# Substitutions in a minibinder against a SUKH-4 immunity protein

An arginine in a surface loop stands out from the largely acidic site around it. It belongs to our target, the SUKH-4 immunity protein of a toxin-antitoxin system from Actinomycetes. All structures and outcomes here are computed predictions, and real binding may differ.

Target sequence: MLFDITRSELADIFGESRLTTLPATAFPPSAADTEGARLLRTVGVPADTLWLRELDEERGTLPLVQDVVDVEEFEDASPDAGEWPVIGWLLNAHLALDPRSGKVYAFDADEETAQALHTDVSSLIQVTLRFQRLLEEFTFSSSSSSSSSDDSDEEADFERLERETERIRQETSSVDPLPFQDDETAWTVISEEIAAGQRFEGDSPGGRALHG

Starting minibinder, 93 residues: MSEEARELIELVREKLAEFGALFAELLAAGGDDEEAADALYRRFRKFSKRIRKGVRALDDPEDKKAVKREFRRQFKKHFPGENYEYFFRVFKR

Modelled complex:
Amino acid sequence: MLFDITRSELADIFGESRLTTLPATAFPPSAADTEGARLLRTVGVPADTLWLRELDEERGTLPLVQDVVDVEEFEDASPDAGEWPVIGWLLNAHLALDPRSGKVYAFDADEETAQALHTDVSSLIQVTLRFQRLLEEFTFSSSSSSSSSDDSDEEADFERLERETERIRQETSSVDPLPFQDDETAWTVISEEIAAGQRFEGDSPGGRALHG
Amino acid sequence: MSEEARELIELVREKLAEFGALFAELLAAGGDDEEAADALYRRFRKFSKRIRKGVRALDDPEDKKAVKREFRRQFKKHFPGENYEYFFRVFKR
């Protein structure tokens, strides 16, 4: 796996009670023994992450790509893509695990594109971790006590925020070239939204400073 | 600044006012119409994509910064306090 991620590392950052995993029975037989499925069963992600798919209580299994999109409309999809488990969604795209390659693909029904977004699930968890930490920990300097008349401090804060999102992009891309491979990937879009001051939870330091 | 940047700034002002009002109406009605909220959020995503593409097409880095700054200003103006919390909840669900 590209990134050496452990449950204890995530638990130290987010707390054990915030981590969510998928049960082994969620995965179809073709995917159950993959490293990606193992990571989602054992390491998990923060429960409030954007992409982790909640299981249908009645099904008990992850939907397949063919359950959520018309695979025939995707000219660039692998012939067997319809049978890949959908592990989540990000923006307008369903995230699916290809059991043979271990890659995570983004299926965007609006654009009718199937794009490899992560080389493996460890890359998906790592990028998620990096942005979630940024969103929870980033602080705006004296903006909570400042009036709008101090626009130079606000501009400096946003330049610093943009540098942090750029650092995540560069460090991720040095190990996995896929998440930020072009200007339209889900992570490129999310990175730009965060840099613009979006996606901060209202009770976070950043959200309170920006929107409170 | 270029004409393209001015047009983007005007679009940002118009659309963020419109979306802010529409999200506020959904919140005022109880904030529990998930289908309407999801549909409105998809329209917002399409608008955001149009702005991102427009900014990338600008030649002058200062024009890019100006459009981005105006987006931040208008978003803060039209999604204050509880309205932002509602927007965030829709987006997270």
């Amino acid at each position: 796996m590209l990134f050496d991620i452990t449950r204890s590392e995530l638990a130290d950052i987010f707390g054990e009670s915030r981590l969510t995993t998928l049960p082994a029975t969620a995965f179809p037989p073709s995917a159950a023994d993959t490293e990606g499925a193992r990571l989602l069963r054992t390491v998990g992600v923060p429960a409030d992450t954007l992409w982790l798919r909640e299981l249908d209580e009645e099904r008990g299994t992850l939907p397949l790509v063919q359950d959520v999109v018309d695979v025939e409309e995707f000219e660039d999809a692998s012939p067997d893509a319809g049978e890949w488990p959908v592990i989540g969604w990000l923006l307008n795209a369903h995230l699916a695990l290809d059991p043979r390659s271990g890659k995570v693909y983004a299926f965007d029904a609006d654009e009718e594109t199937a794009q490899a977004l992560h080389t493996d699930v460890s890359s998906l968890i790592q990028v998620t971790l990096r942005f979630q930490r940024l969103l929870e920990e980033f602080t705006f300097s004296s903006s909570s006590s400042s009036s709008s008349s101090d626009d130079s401090d606000e501009e400096a804060d946003f330049e610093r925020l943009e540098r942090e999102t750029e650092r995540i992009r560069q460090e991720t891309s040095s190990v996995d070239p896929l998440p930020f491979q072009d200007d339209e990937t889900a992570w490129t879009v999310i990175s730009e939204e965060i840099a613009a001051g979006q996606r901060f939870e209202g009770d976070s330091p950043g959200g309170r400073a920006l929107h409170g | 600044m270029s004409e393209e940047a001015r047009e983007l700034i005007e679009l940002v002002r118009e659309k963020l006012a419109e979306f802010g009002a529409l999200f506020a109406e959904l919140l005022a009605a109880g904030g529990d119409d998930e289908e309407a909220a999801d549909a409105l959020y998809r329209r917002f995503r399409k608008f955001s994509k149009r702005i991102r593409k427009g900014v990338r097409a600008l030649d002058d880095p200062e024009d890019k910064k100006a459009v981005k700054r105006e987006f931040r200003r208008q978003f803060k103006k039209h999604f204050p306090g509880e309205n932002y919390e509602y927007f965030f909840r829709v987006f997270k669900r």

Every substitution is in the binder and is made on the running best, initially the starting design. Only variants predicted to improve on it are carried forward.

## R52->I

The R52->I variant is predicted to perform worse than the running best. In binder helix 2, R52 lies against target V189 and forms a salt bridge with target E192. Isoleucine still touches E192 but cannot pair with its charge, which probably explains the loss.

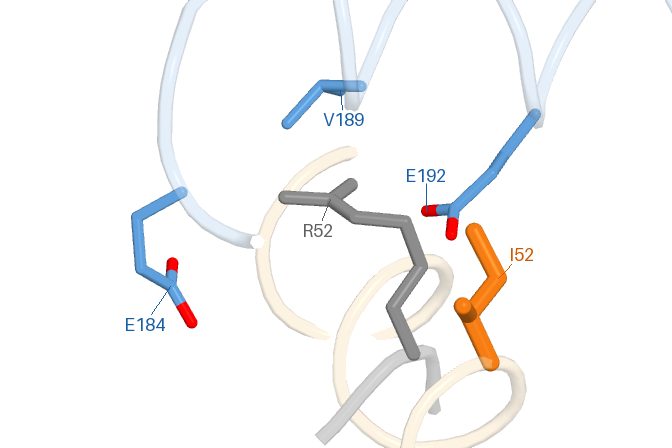
R52->I beside target E184, V189 and E192, with the old side chain gray, the new one orange and target residues blue. Each close-up shows one of several predicted models, with close polar atoms joined by dashes; the discussion ignores those that don't recur across predictions.

## R69->S

The R69->S variant is expected to bind on par with the running best. This helix 3 position trades a salt bridge with target E155 for a hydrogen bond, suggesting that its charge is dispensable.

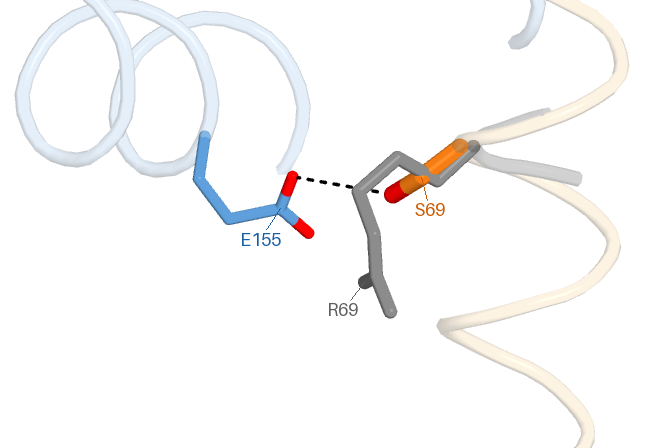
R69->S beside target E155.

## R45->K, K49->Y and K76->V

This combination brings a predicted loss of affinity. In helix 2, K45 leaves target L91 and pairs with target E193, but approaches the like charge of target R199. Binder Y49 hydrogen-bonds to target E184, and V76 in helix 3 meets target L210, while binder R42 loses its salt bridge to target D110. No single substitution can be blamed.

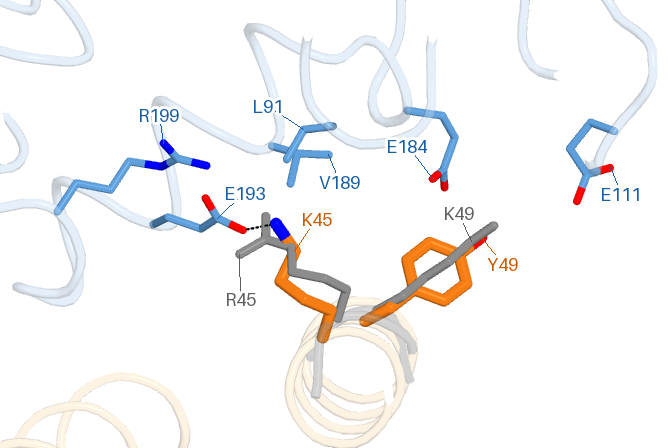
R45->K and K49->Y with target L91, E111, E184, E193 and R199.

## R69->Y

With R69->Y in place, modelled binding is about the same as for the running best. Tyrosine only grazes target D151 and E155. The salt bridges from binder R69 and R42 both disappear, so neither seems essential.

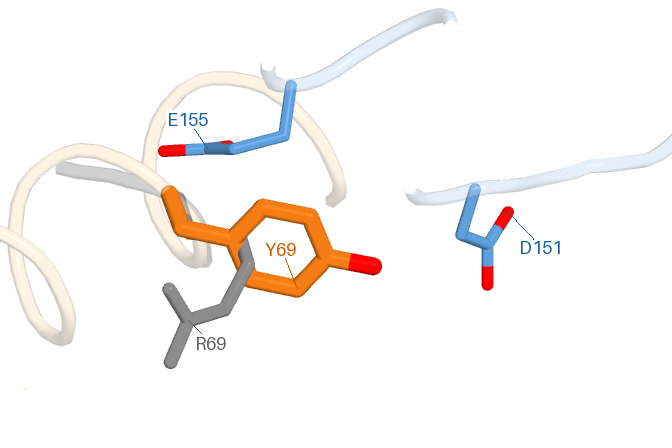
R69->Y near target D151 and E155.

## F91->E

Carrying F91->E, the binder is predicted to bind better, and it becomes the running best. In helix 4, phenylalanine simply rests against target R199, the loop arginine. Glutamate keeps that contact and adds hydrogen bonds to target Q198 and the R199 backbone. These apparently outweigh the nearby negative charge of target E193 and the loss of binder R42's salt bridge.

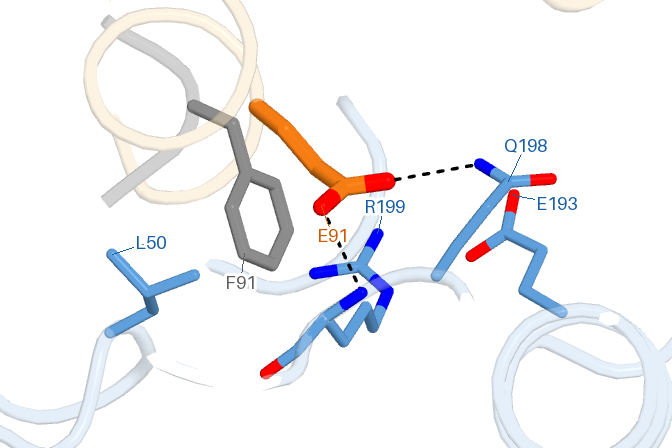
F91->E among target E193, Q198 and R199.

## Y84->T

Against the target, Y84->T is computed to do worse than the running best. Y84 in helix 4 hydrogen-bonds to the backbone of target F200 and leans on target H211. Threonine also has a hydroxyl but seems too short to use it here: it makes no lasting contact, and the pose shifts.

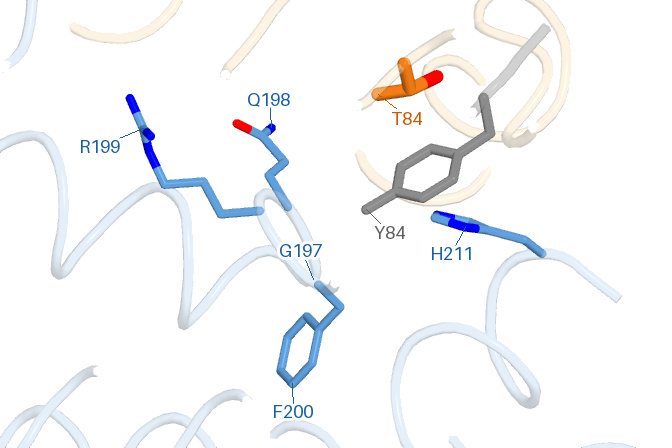
Y84->T with target Q198, R199, F200 and H211.

## F88->V

The F88->V variant is expected to bind far more weakly than the running best. From helix 4, F88 spans target R199, F200 and E201, whereas valine reaches only R199. Binder E91 also loses its hydrogen bond to target Q198. Despite new contacts elsewhere, a small branched side chain appears to be a poor replacement for the ring.

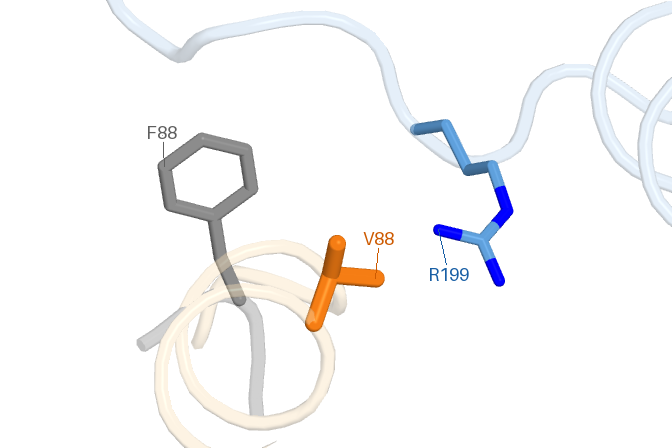
F88->V at target R199, with the old binder laid onto the new pose.

## R72->A, E91->W and R93->L

The prediction for these substitutions is an affinity loss. A72 in helix 3 still touches target F158 and A196, and terminal L93, like its predecessor, only brushes target W89. W91 covers target E193, Q198 and R199 but gives up glutamate's hydrogen bonds, a plausible cost that this variant does not isolate.

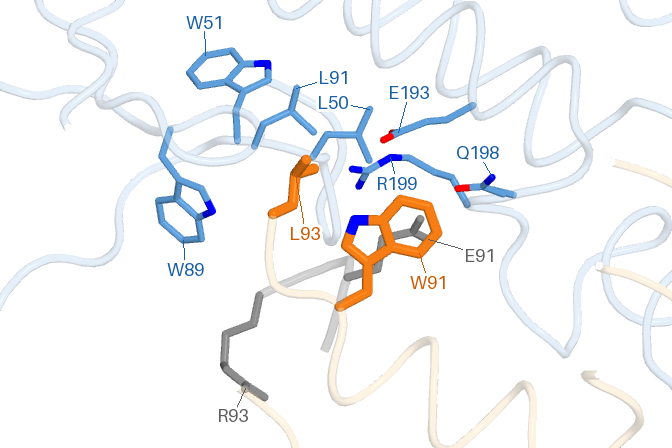
E91->W and R93->L with target W89, E193, Q198 and R199.

## R52->G, K76->I and E91->L

With these substitutions in place, predicted binding is weaker than for the running best. G52 forfeits salt bridges to target E184 and E192, and the binder's new L91 touches target R199 without hydrogen bonding. I76 gains contact with target F158, but the polar losses together may count for more.

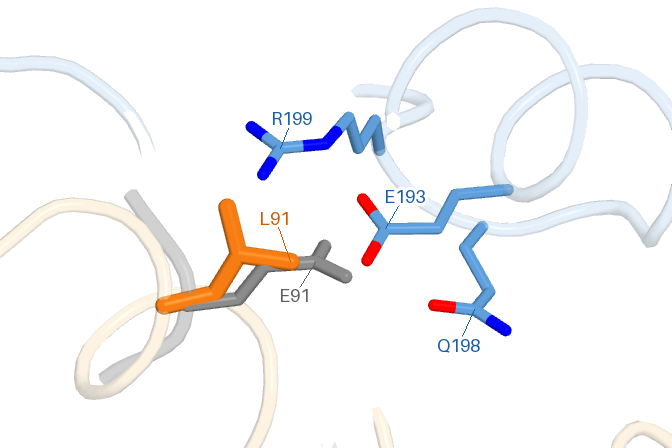
E91->L beside target E193, Q198 and R199.

## R72->F

Carrying R72->F, the binder improves in computed binding and becomes the running best. Arginine here lies against target F158 and A196 with no salt bridge. Phenylalanine keeps those neighbours and adds target F140 and G197. An aromatic ring probably suits this nonpolar patch better than a charged group does.

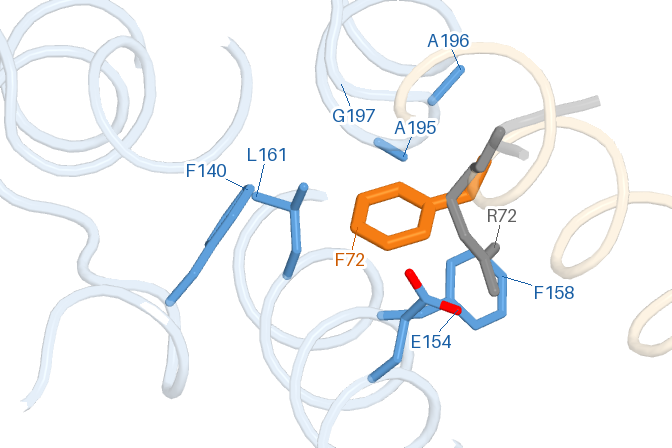
R72->F among target F140, F158, A196 and G197.

## R52->D

The R52->D variant is predicted to perform far worse than the running best. A salt bridge with target E192 gives way to neighbouring negative charges, and binder E91 loses its hydrogen bonds to the target loop. Repulsion would explain why aspartate costs more than neutral isoleucine does earlier.

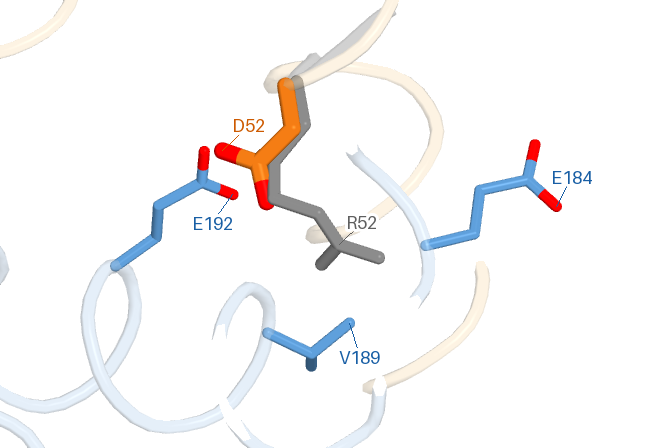
R52->D facing target E184, V189 and E192.

## F72->W

The F72->W variant is expected to match the running best in binding, so F72 stays. Tryptophan keeps target F140, F158 and A196, and exchanges target G197 for E154 and L210. The patch seems to accept a larger ring without rewarding it.

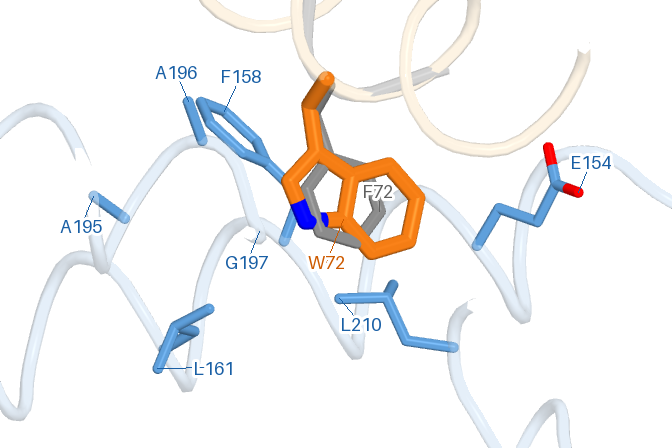
F72->W with target E154, F158, A196 and L210.

## P80->Y

P80->Y comes with a predicted drop in affinity. Proline, in the binder loop before helix 4, scarcely reaches target H211. Tyrosine contacts target L210 and H211 and hydrogen-bonds to the backbone of target G197, while binder F87 parts from target Q198. These contacts do not readily explain the drop.

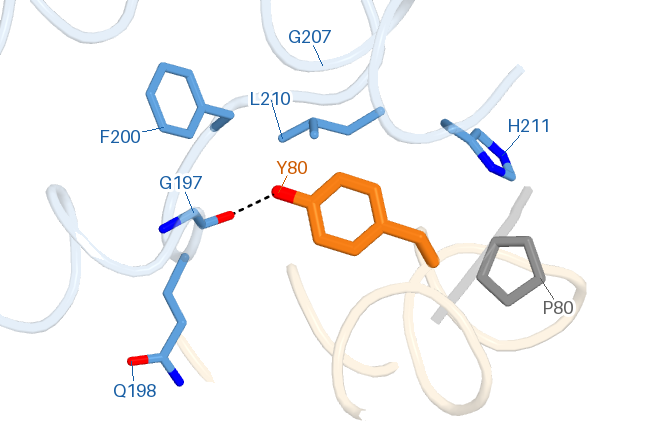
P80->Y near target G197, L210 and H211.

## R56->W, F79->L and F88->M

With this set in place, modelled binding is far weaker than for the running best. W56 in helix 2 still touches target D183 but loses arginine's salt bridges to target D183, E184 and E192. M88 lets go of target F200, and binder loop position 79 has no stable contact before or after. The lost charge and the lost ring at 88 could both contribute.

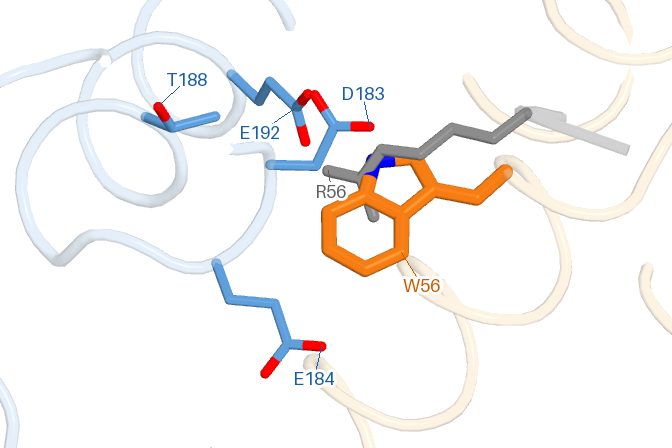
R56->W beside target D183, E184 and E192.

## R45->Q, R69->L and E91->Q

Carrying these substitutions, the binder is expected to bind better, and it becomes the running best. Q45 swaps a salt bridge with target E193 for a hydrogen bond to target N92. L69 loses its salt bridge but stays against target E155 and F158. Q91 gives up its salt bridge and backbone hydrogen bond with target R199, yet still touches it and hydrogen-bonds to target Q198.

Removing the like charge beside target E193 may help, as may new salt bridges from binder R42 and K65 to target D110 and E155, respectively. The credit belongs to the whole set.

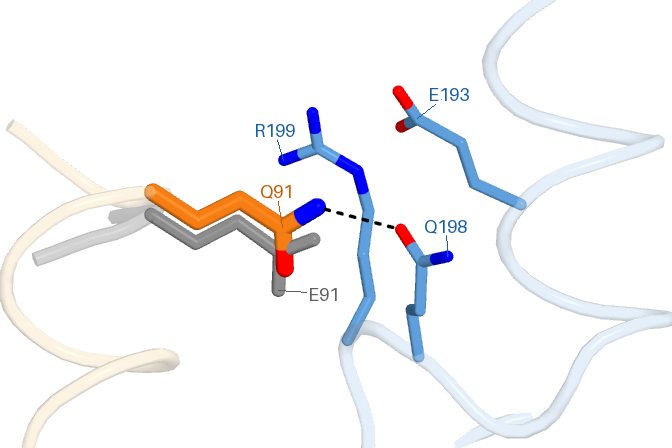
E91->Q among target E193, Q198 and R199.

## R42->W, R56->H and F88->H

This variant is computed to perform on par with the running best and is not kept. In helix 2, W42 and H56 lose their salt bridges but remain against target D110 and D183, respectively, and H56 hydrogen-bonds to target E192. H88 leaves target F200 but touches target R199 and hydrogen-bonds to target E201. The new bonds may offset the losses.

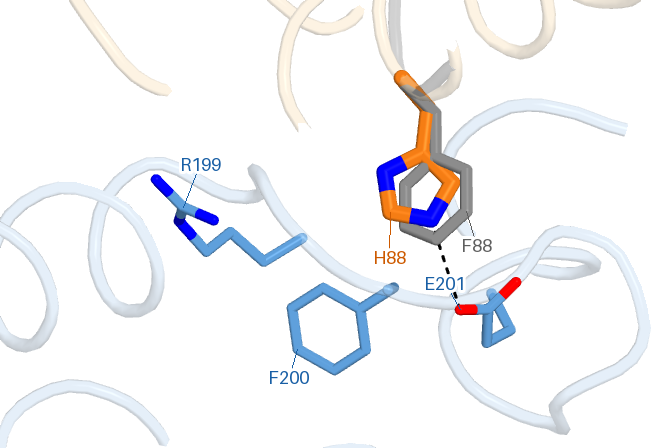
F88->H with target R199, F200 and E201.

## Y84->L

The Y84->L variant is predicted to bind more weakly than the running best. Leucine retains target H211 but cannot hydrogen-bond to the backbone of target R199 and F200. Together with the threonine variant, this suggests that position 84 needs both reach and a hydroxyl.

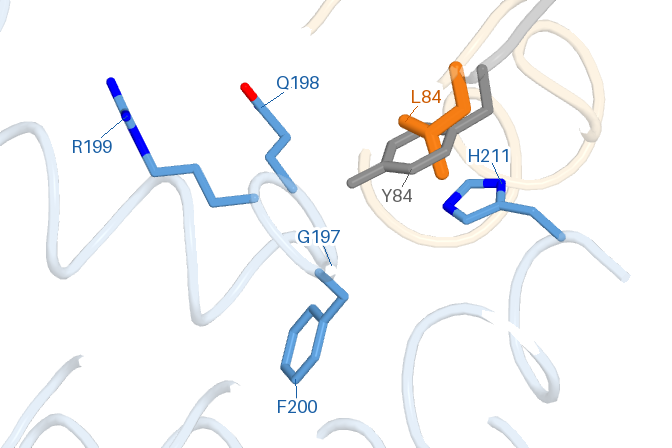
Y84->L beside target R199, F200 and H211.

## K65->N

K65->N is predicted to leave affinity about unchanged, so K65 stays. This helix 3 lysine forms salt bridges with target E155 and E159, whereas asparagine only skims the surface. Those bridges seem to add little, perhaps because water competes for the charges.

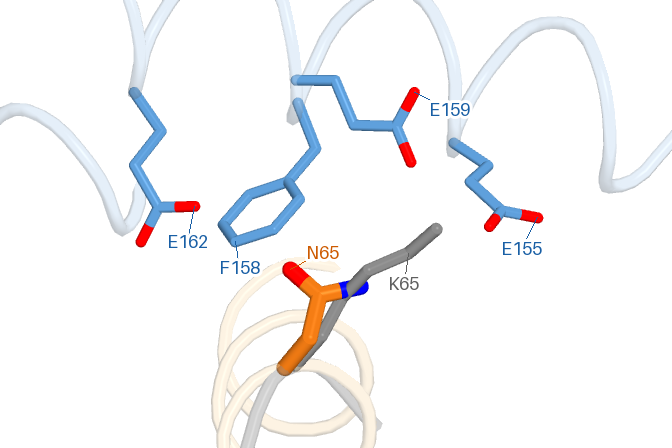
K65->N near target E155, F158, E159 and E162.

## The resulting design and what the target asks of it

The overall best carries R45->Q, R69->L, R72->F and F91->Q relative to the start. It ranks far above the starting design in predicted binding, and its interface is modelled with confidence.

Final sequence: MSEEARELIELVREKLAEFGALFAELLAAGGDDEEAADALYRRFQKFSKRIRKGVRALDDPEDKKAVKLEFFRQFKKHFPGENYEYFFRVQKR

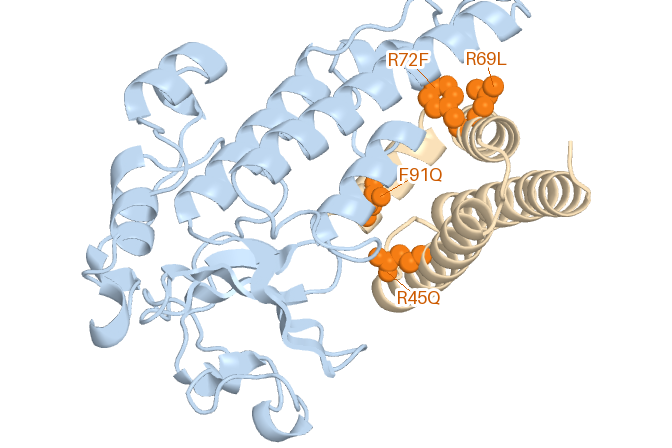
The whole final complex, with the target pale blue, the binder pale orange and side chains that differ from the start as orange spheres.

Along the target loop from Q198 to E201, the predictions favor a binder with tyrosine at 84 to reach the backbone, an aromatic ring at 88, and a polar hydrogen-bonding residue such as glutamine at 91. They disfavor shorter side chains at 84, valine at 88 above all, and tyrosine in place of the nearby binder P80.

Against target F140, F158 and A196, they favor phenylalanine or tryptophan at binder position 72. Facing target E192, they favor arginine at 52 and strongly disfavor aspartate. Binder position 56 appears to suit arginine or another hydrogen-bond donor such as histidine, though that evidence comes only from combined substitutions.

An acidic target does not reward every positive charge: the salt bridges at binder positions 42, 65 and 69 can be lost at little predicted cost.